A binder to this site on acylphosphatase faces a mixed surface: a strand, a neighbouring helix and an N-terminal loop, with charged side chains interspersed among nonpolar ones. Covering nonpolar groups releases water, but covering polar groups is costly unless they gain new partners. The binder here is a nanobody, whose three variable loops are CDR1, CDR2 and CDR3.

Target sequence: MAVPSVKDSMVRARIVVRGVVQGVFFRASMREEARRLGLSGWVRNLPDGESVEAVVEGEGEAVERLICWALRGPPAARVKELRVELKPYRGEFRGFEIRY

Starting nanobody: QVQLVESGGGSVQAGGSLRLSCAASGTISSIALMGWFRQAPGKEREGVAALLSGGAFTYYADSVKGRFTVSLDNAKNTVYLQMNSLKPEDTALYYCAASNVLYIGPNPEKEFTYWGQGTQVTVSA

In silico complex, binder last:
Amino acid sequence: MAVPSVKDSMVRARIVVRGVVQGVFFRASMREEARRLGLSGWVRNLPDGESVEAVVEGEGEAVERLICWALRGPPAARVKELRVELKPYRGEFRGFEIRY
Amino acid sequence: QVQLVESGGGSVQAGGSLRLSCAASGTISSIALMGWFRQAPGKEREGVAALLSGGAFTYYADSVKGRFTVSLDNAKNTVYLQMNSLKPEDTALYYCAASNVLYIGPNPEKEFTYWGQGTQVTVSA
């Protein structure tokens, strides 16, 4: 069974960003960037106080661009780590939302 | 299940250039991140350059920025490291590496699952 790649036309990715990423408009900024890139999914703060988790679907190139953006985040963010898990595309989402 | 084979190493005088190649085979569609590491005698292995498999992101160590360029030829499943303006401190065994997991953070070496055997680069003063 083939493992999904960012080179595929439609992909799904789970992104976890750790650092100073809560309380800095990370989620709102990611929603804006995802919409600009034509991506769907969601983003939320994790309970650890230092991580943001997103699940994103869309064009592989656009997903890779969102990942690149997430390495920096908004101006007040200080990203220490980024981890991405690629998953098969499901077509599960319409639009991009913040979850609480 | 991924094999990486480096080539292109050799000896060159300071100021010279070399291009390293890393041919990938096997289940390469699963690779998210590819990169180059180097280890000089008596030193810890260090990251030199990396790229996302889709090509939108590249990373370079500060010591090589502006002199080294990493690139990907998808048709040949080959990653290149173009090394220009070489210095004696670039002397090292250079390794190609690949990861199924995209990870950017401290200790990136731990996330790379696949490694080549290395190719020697020697830069004379």

All structures and binding changes below are computed, not measured. Residues are numbered sequentially along each chain, without an antibody numbering scheme. Every edit is made in the binder, and each trial is compared with the template, the best design so far.

## Trial 1: S29G+L102F

S29 in CDR1 grazes the target's N-terminal loop. L102 in CDR3 packs against target I67 and V84 and forms a backbone hydrogen bond with V84. The S29G+L102F variant is predicted to keep the template's affinity, and is set aside. The phenylalanine retains these contacts and adds target L82, but the binder shifts and its N74 loses a hydrogen bond to target K7. Gain and loss may cancel.

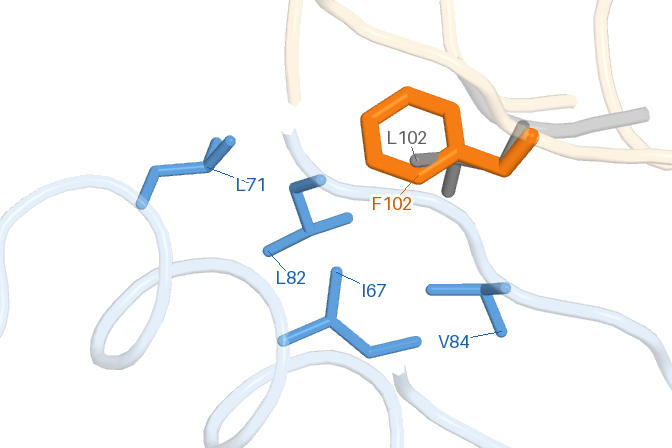
L102F beside target I67, L71, L82 and V84, with the old side chain gray, the new one orange and target residues blue. Only one of the repeated predictions is pictured each time, with dashes for its possible hydrogen bonds; some don't hold up in repeat predictions, and the text doesn't count them.

## Trial 2: F57M+I104M

F57 in CDR2 and I104 in CDR3 both rest on target L71, and I104 pairs its backbone with target L82. If F57M+I104M is made, predicted binding is comparable, so the template stays. Both methionines reach L71, M57 adds target C68, and the backbone pairing survives. This helix patch seems to accept different nonpolar shapes.

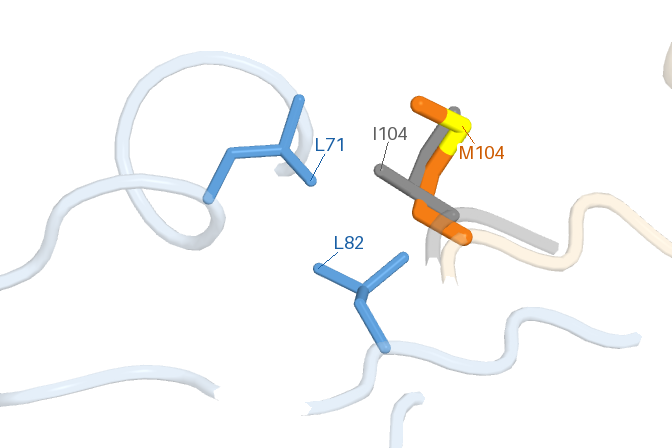
I104M with target L71 and L82.

## Trial 3: S30I+A56S

S30 in CDR1 touches target V3, while A56 in CDR2 lies against target E64. For the S30I+A56S variant, predicted affinity rises, and it becomes the template. The binder repositions, with I30 packing on target L86, K87 and P88, and S56 hydrogen-bonding to E64. Added nonpolar burial and a partner for the carboxylate could both help, apparently outweighing the lost salt bridge between binder E111 and target R83.

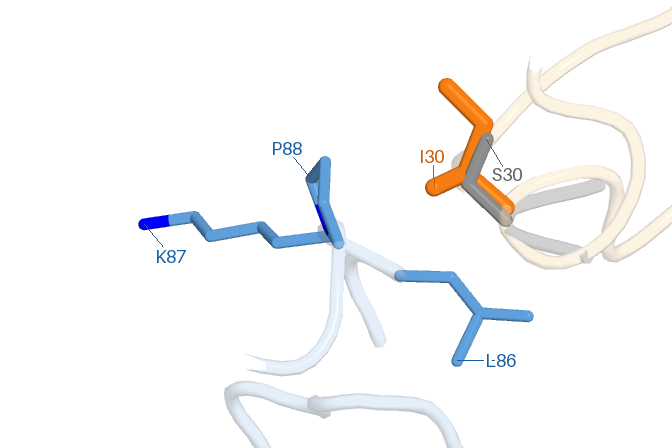
S30I near target L86, K87 and P88, with the old binder laid onto the new pose.

## Trial 4: S53D+E109L

S53 in CDR2 contacts target V6 and hydrogen-bonds to K7, whereas E109 in CDR3 only brushes target R83. The resulting binder is modelled to be about as tight as the template, and is not kept. D53 merely skims the target's N-terminus, and L109 finds no stable partner. The pose shifts and binder E111 regains its salt bridge, perhaps offsetting the lost hydrogen bonds.

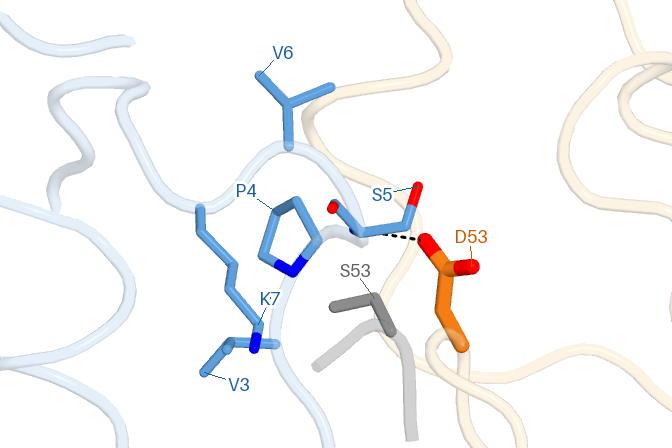
S53D beside target residues V3 through K7.

## Trial 5: V101A+Y103S

In CDR3, V101 lies against target R83 and E85, while Y103 packs on target E81 and R83 and hydrogen-bonds to E81. The V101A+Y103S variant is expected to bind less strongly. Alanine scarcely reaches the strand, and serine retains only R83. The smaller side chains probably cover too little of the nonpolar stems of these charged residues.

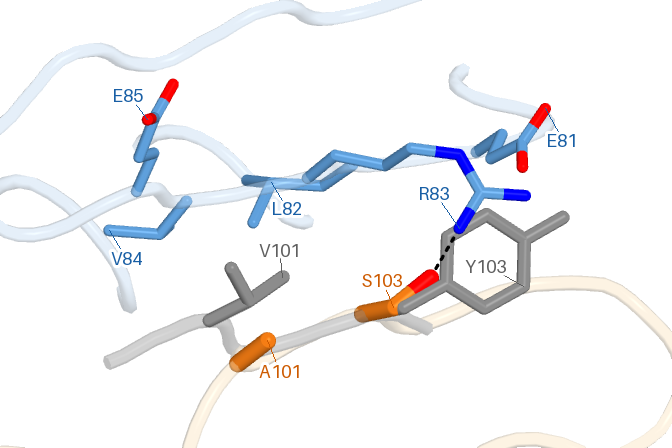
V101A and Y103S along target E81 through E85.

## Trial 6: I30V+N100W

I30 contacts target L86, K87 and P88. N100 in CDR3 hydrogen-bonds to the backbone of target L86 through both its main chain and its side chain. The I30V+N100W variant is predicted to lose affinity. No reliable binding arrangement emerges, so contacts cannot explain the result. Tryptophan may be too bulky to replace asparagine here, but the shortening at position 30 could also contribute.

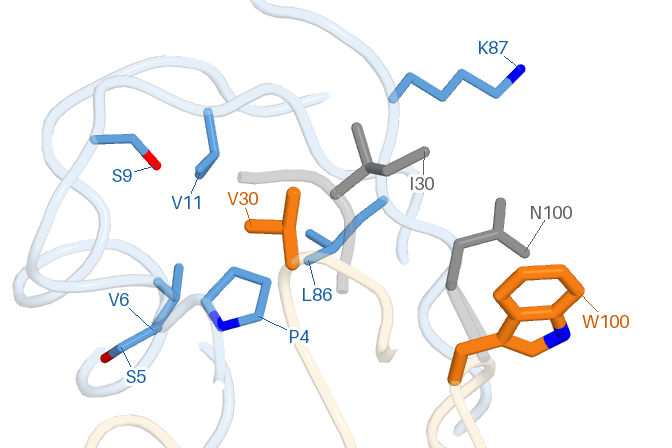
I30V and N100W, with target residues including V6, V11, L86 and K87.

## Trial 7: Y103V+G105A

Y103 engages target E81 and R83, and G105 in CDR3 passes lightly by target K80 and E81. If Y103V+G105A is made, predicted binding is much poorer. The position of the binder is too uncertain to assign contacts. Valine lacks the tyrosine's ring and hydroxyl, and alanine may forbid a backbone shape that glycine allows.

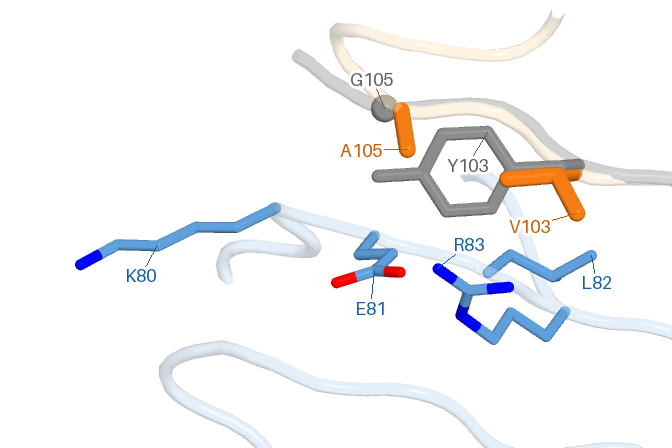
Y103V and G105A, with target K80 through R83.

## Trial 8: N100R+I104V

N100 bonds to the backbone of target L86, while I104 contacts target L71 and pairs with L82. For the N100R+I104V variant, predicted affinity falls. The pose shifts and R100 makes no lasting contact, whereas V104 preserves the isoleucine's interactions. The likelier cause is thus the loss of asparagine, whose short amide suits a nearby backbone.

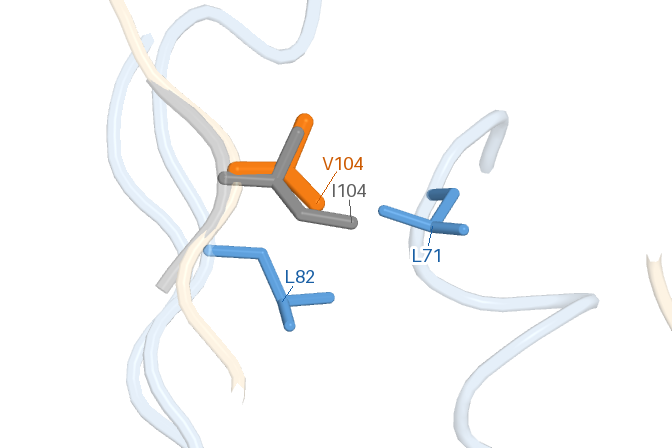
I104V with target L71 and L82.

## Trial 9: G54S+V101M

G54 in CDR2 sits lightly against target K7 and E64, and V101 contacts target R83 and E85. The resulting binder is modelled as looser than the template. S54 gains a hydrogen bond to E64, but M101 touches only E85. Methionine may fit the strand poorly, or serine may strain the CDR2 turn. An added hydrogen bond does not guarantee improvement.

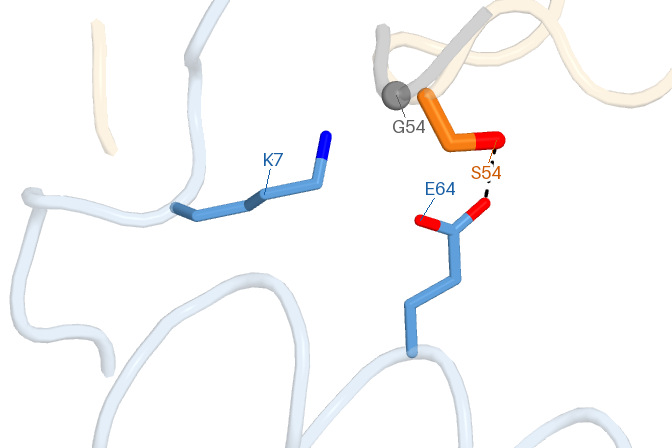
G54S beside target K7 and E64.

## Trial 10: I30Q+S53Q

I30 rests on target L86 through P88, and S53 engages target V6 and K7. The I30Q+S53Q variant is expected to bind less strongly. The binder moves, leaving Q30 against target V3 and Q53 hardly touching K7. Since position 53 tolerated aspartate, the loss of nonpolar packing at 30 is the more plausible cause.

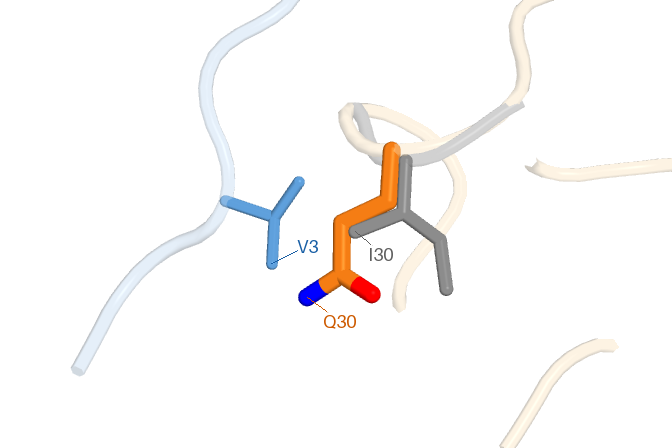
I30Q near target V3, with the old binder laid onto the new pose.

## Trial 11: S29D+V101I

S29 skims target S9, M10, V11 and L86, while V101 lies on target R83 and E85. The S29D+V101I variant is predicted to lose affinity. D29 just reaches target P4, and I101 keeps both partners. However, the pose shifts and the side chain of binder N100 loses its bond to target L86, which may contribute.

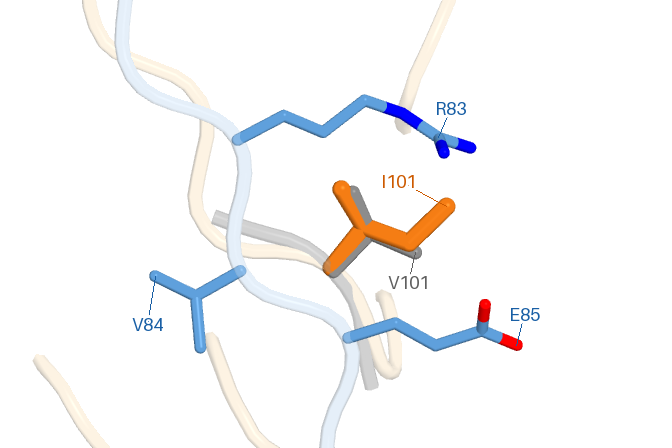
V101I beside target R83, V84 and E85.

## Trial 12: T27Y+I104V

T27 in CDR1 has no consistent partner, and I104 contacts target L71 and L82. If T27Y+I104V is made, predicted binding is comparable, and the template stays. Y27 also remains unengaged, while V104 keeps the packing and backbone bond. Valine therefore seems tolerable, which further implicates N100R in trial 8.

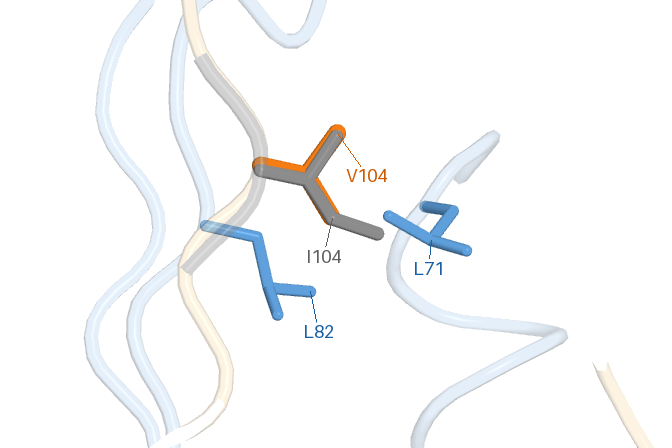
I104V with target L71 and L82.

## Trial 13: S29D+A32L

S29 makes only glancing contacts, and A32 in CDR1 touches target L86. For the S29D+A32L variant, predicted affinity rises greatly, and it becomes the template. L32 spans target V84 and L86, while D29 only grazes target P4. As the pose adjusts, binder I30 trades target K87 and P88 for V6, and binder S53 hydrogen-bonds to the V6 backbone. Because S29D also appeared in the unfavorable trial 11, leucine filling nonpolar space is the likelier driver, although it is never tested alone.

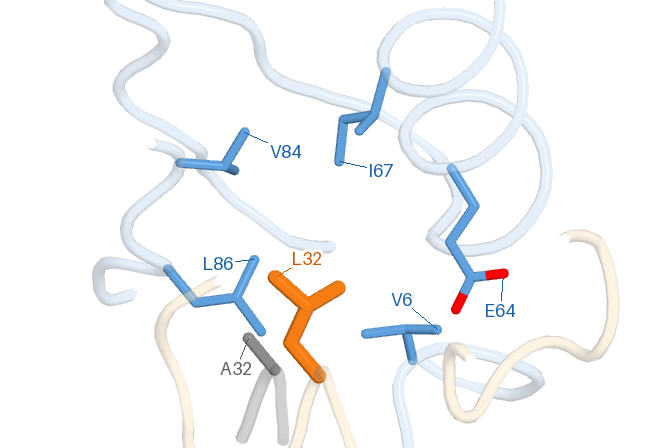
A32L among target V6, E64, I67, V84 and L86.

## Trial 14: V101T+I104V

V101 contacts target R83 and E85, and I104 now packs on both target L71 and L82. The resulting binder is modelled to be about as tight as the new template, and is not kept. T101 loses R83, and V104 loses its packing on L82 but retains the backbone bond. Both replacements remain beta-branched, which may preserve the extended shape of CDR3.

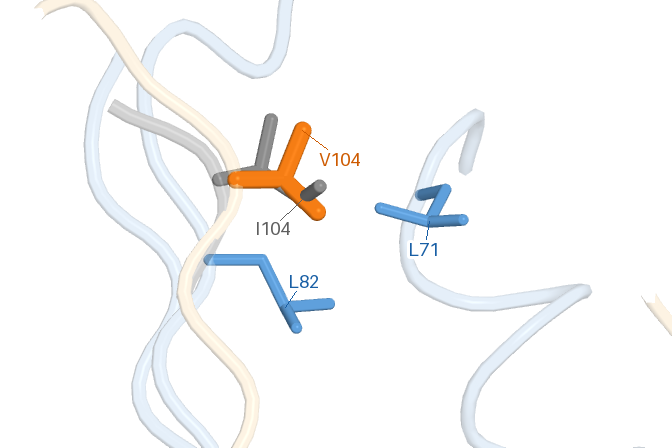
I104V with target L71 and L82.

## Trial 15: Y103T+I104V

Y103 engages target E81 and R83, next to I104 on target L71 and L82. The Y103T+I104V variant is expected to bind less strongly. V104 behaves as before, but T103 only brushes the strand and makes no bond to E81. Since I104V was tolerated, the missing tyrosine is probably responsible. Threonine has a hydroxyl but lacks the reach.

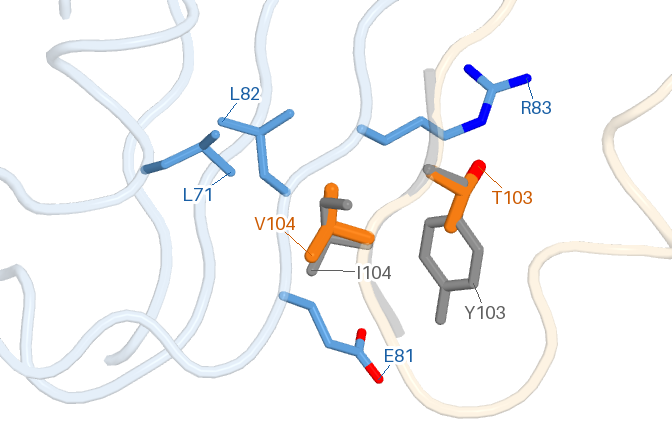
Y103T and I104V with target L71, E81, L82 and R83.

## Trial 16: V101T+Y103T

V101 and Y103 together cover target E81, R83 and E85. The V101T+Y103T variant is predicted to lose much of the template's affinity. T101 packs only on E85, T103 barely meets the strand, and binder P106 loses target E81. V101T may be tolerable only while the tyrosine still covers R83.

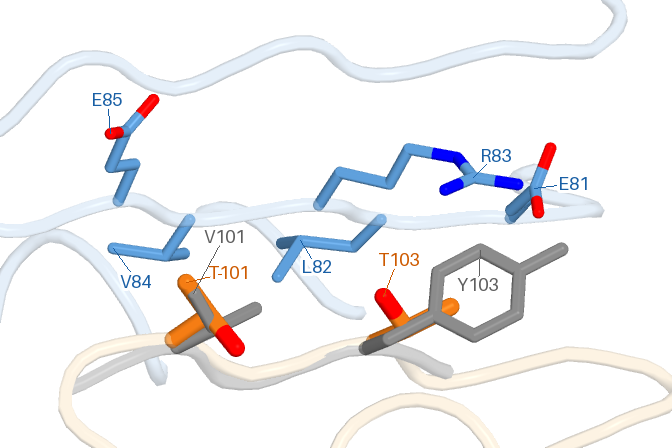
V101T and Y103T along target E81 through E85.

## What the target wants

The best design comes from trial 13 and carries S29D+S30I+A32L+A56S. It is predicted to bind far better than the starting nanobody, with moderate confidence in the modelled interface.

Final nanobody: QVQLVESGGGSVQAGGSLRLSCAASGTIDIILLMGWFRQAPGKEREGVAALLSGGSFTYYADSVKGRFTVSLDNAKNTVYLQMNSLKPEDTALYYCAASNVLYIGPNPEKEFTYWGQGTQVTVSA

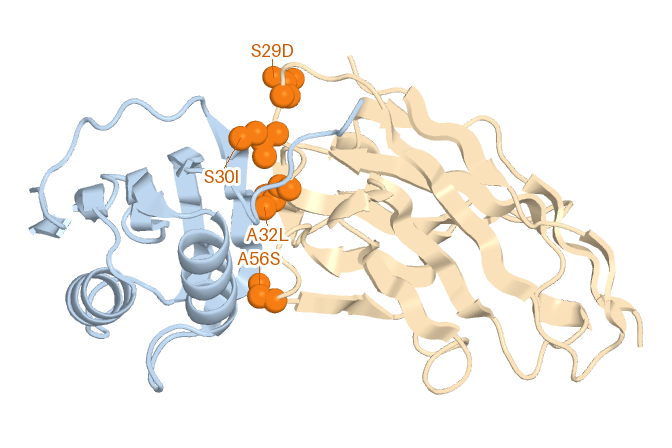
The whole final complex, with the target pale blue, the binder pale orange and side chains that differ from the start as orange spheres.

The predictions favor a CDR3 that extends the target's sheet, with binder N100, L102 and I104 pairing their backbones with target L86, V84 and L82. Position 100 appears to need asparagine's compact amide. Position 103 favors tyrosine, whose ring covers target E81 and R83 while its hydroxyl can bond to E81. Positions 57, 102 and 104 tolerate the nonpolar alternatives tried, and position 101 suits valine, or threonine if Y103 remains.

In CDR1, the predictions favor substantial aliphatic side chains: L32 against target V84 and L86, and I30 between target L86 and the N-terminal loop. In CDR2, they favor small residues at 53 through 56, presenting backbone groups and the S56 hydroxyl to target E64.

Although these edits were tried only in pairs, the predictions argue against shrinking Y103, putting a large residue at 100, lengthening V101, or making I30 smaller or polar.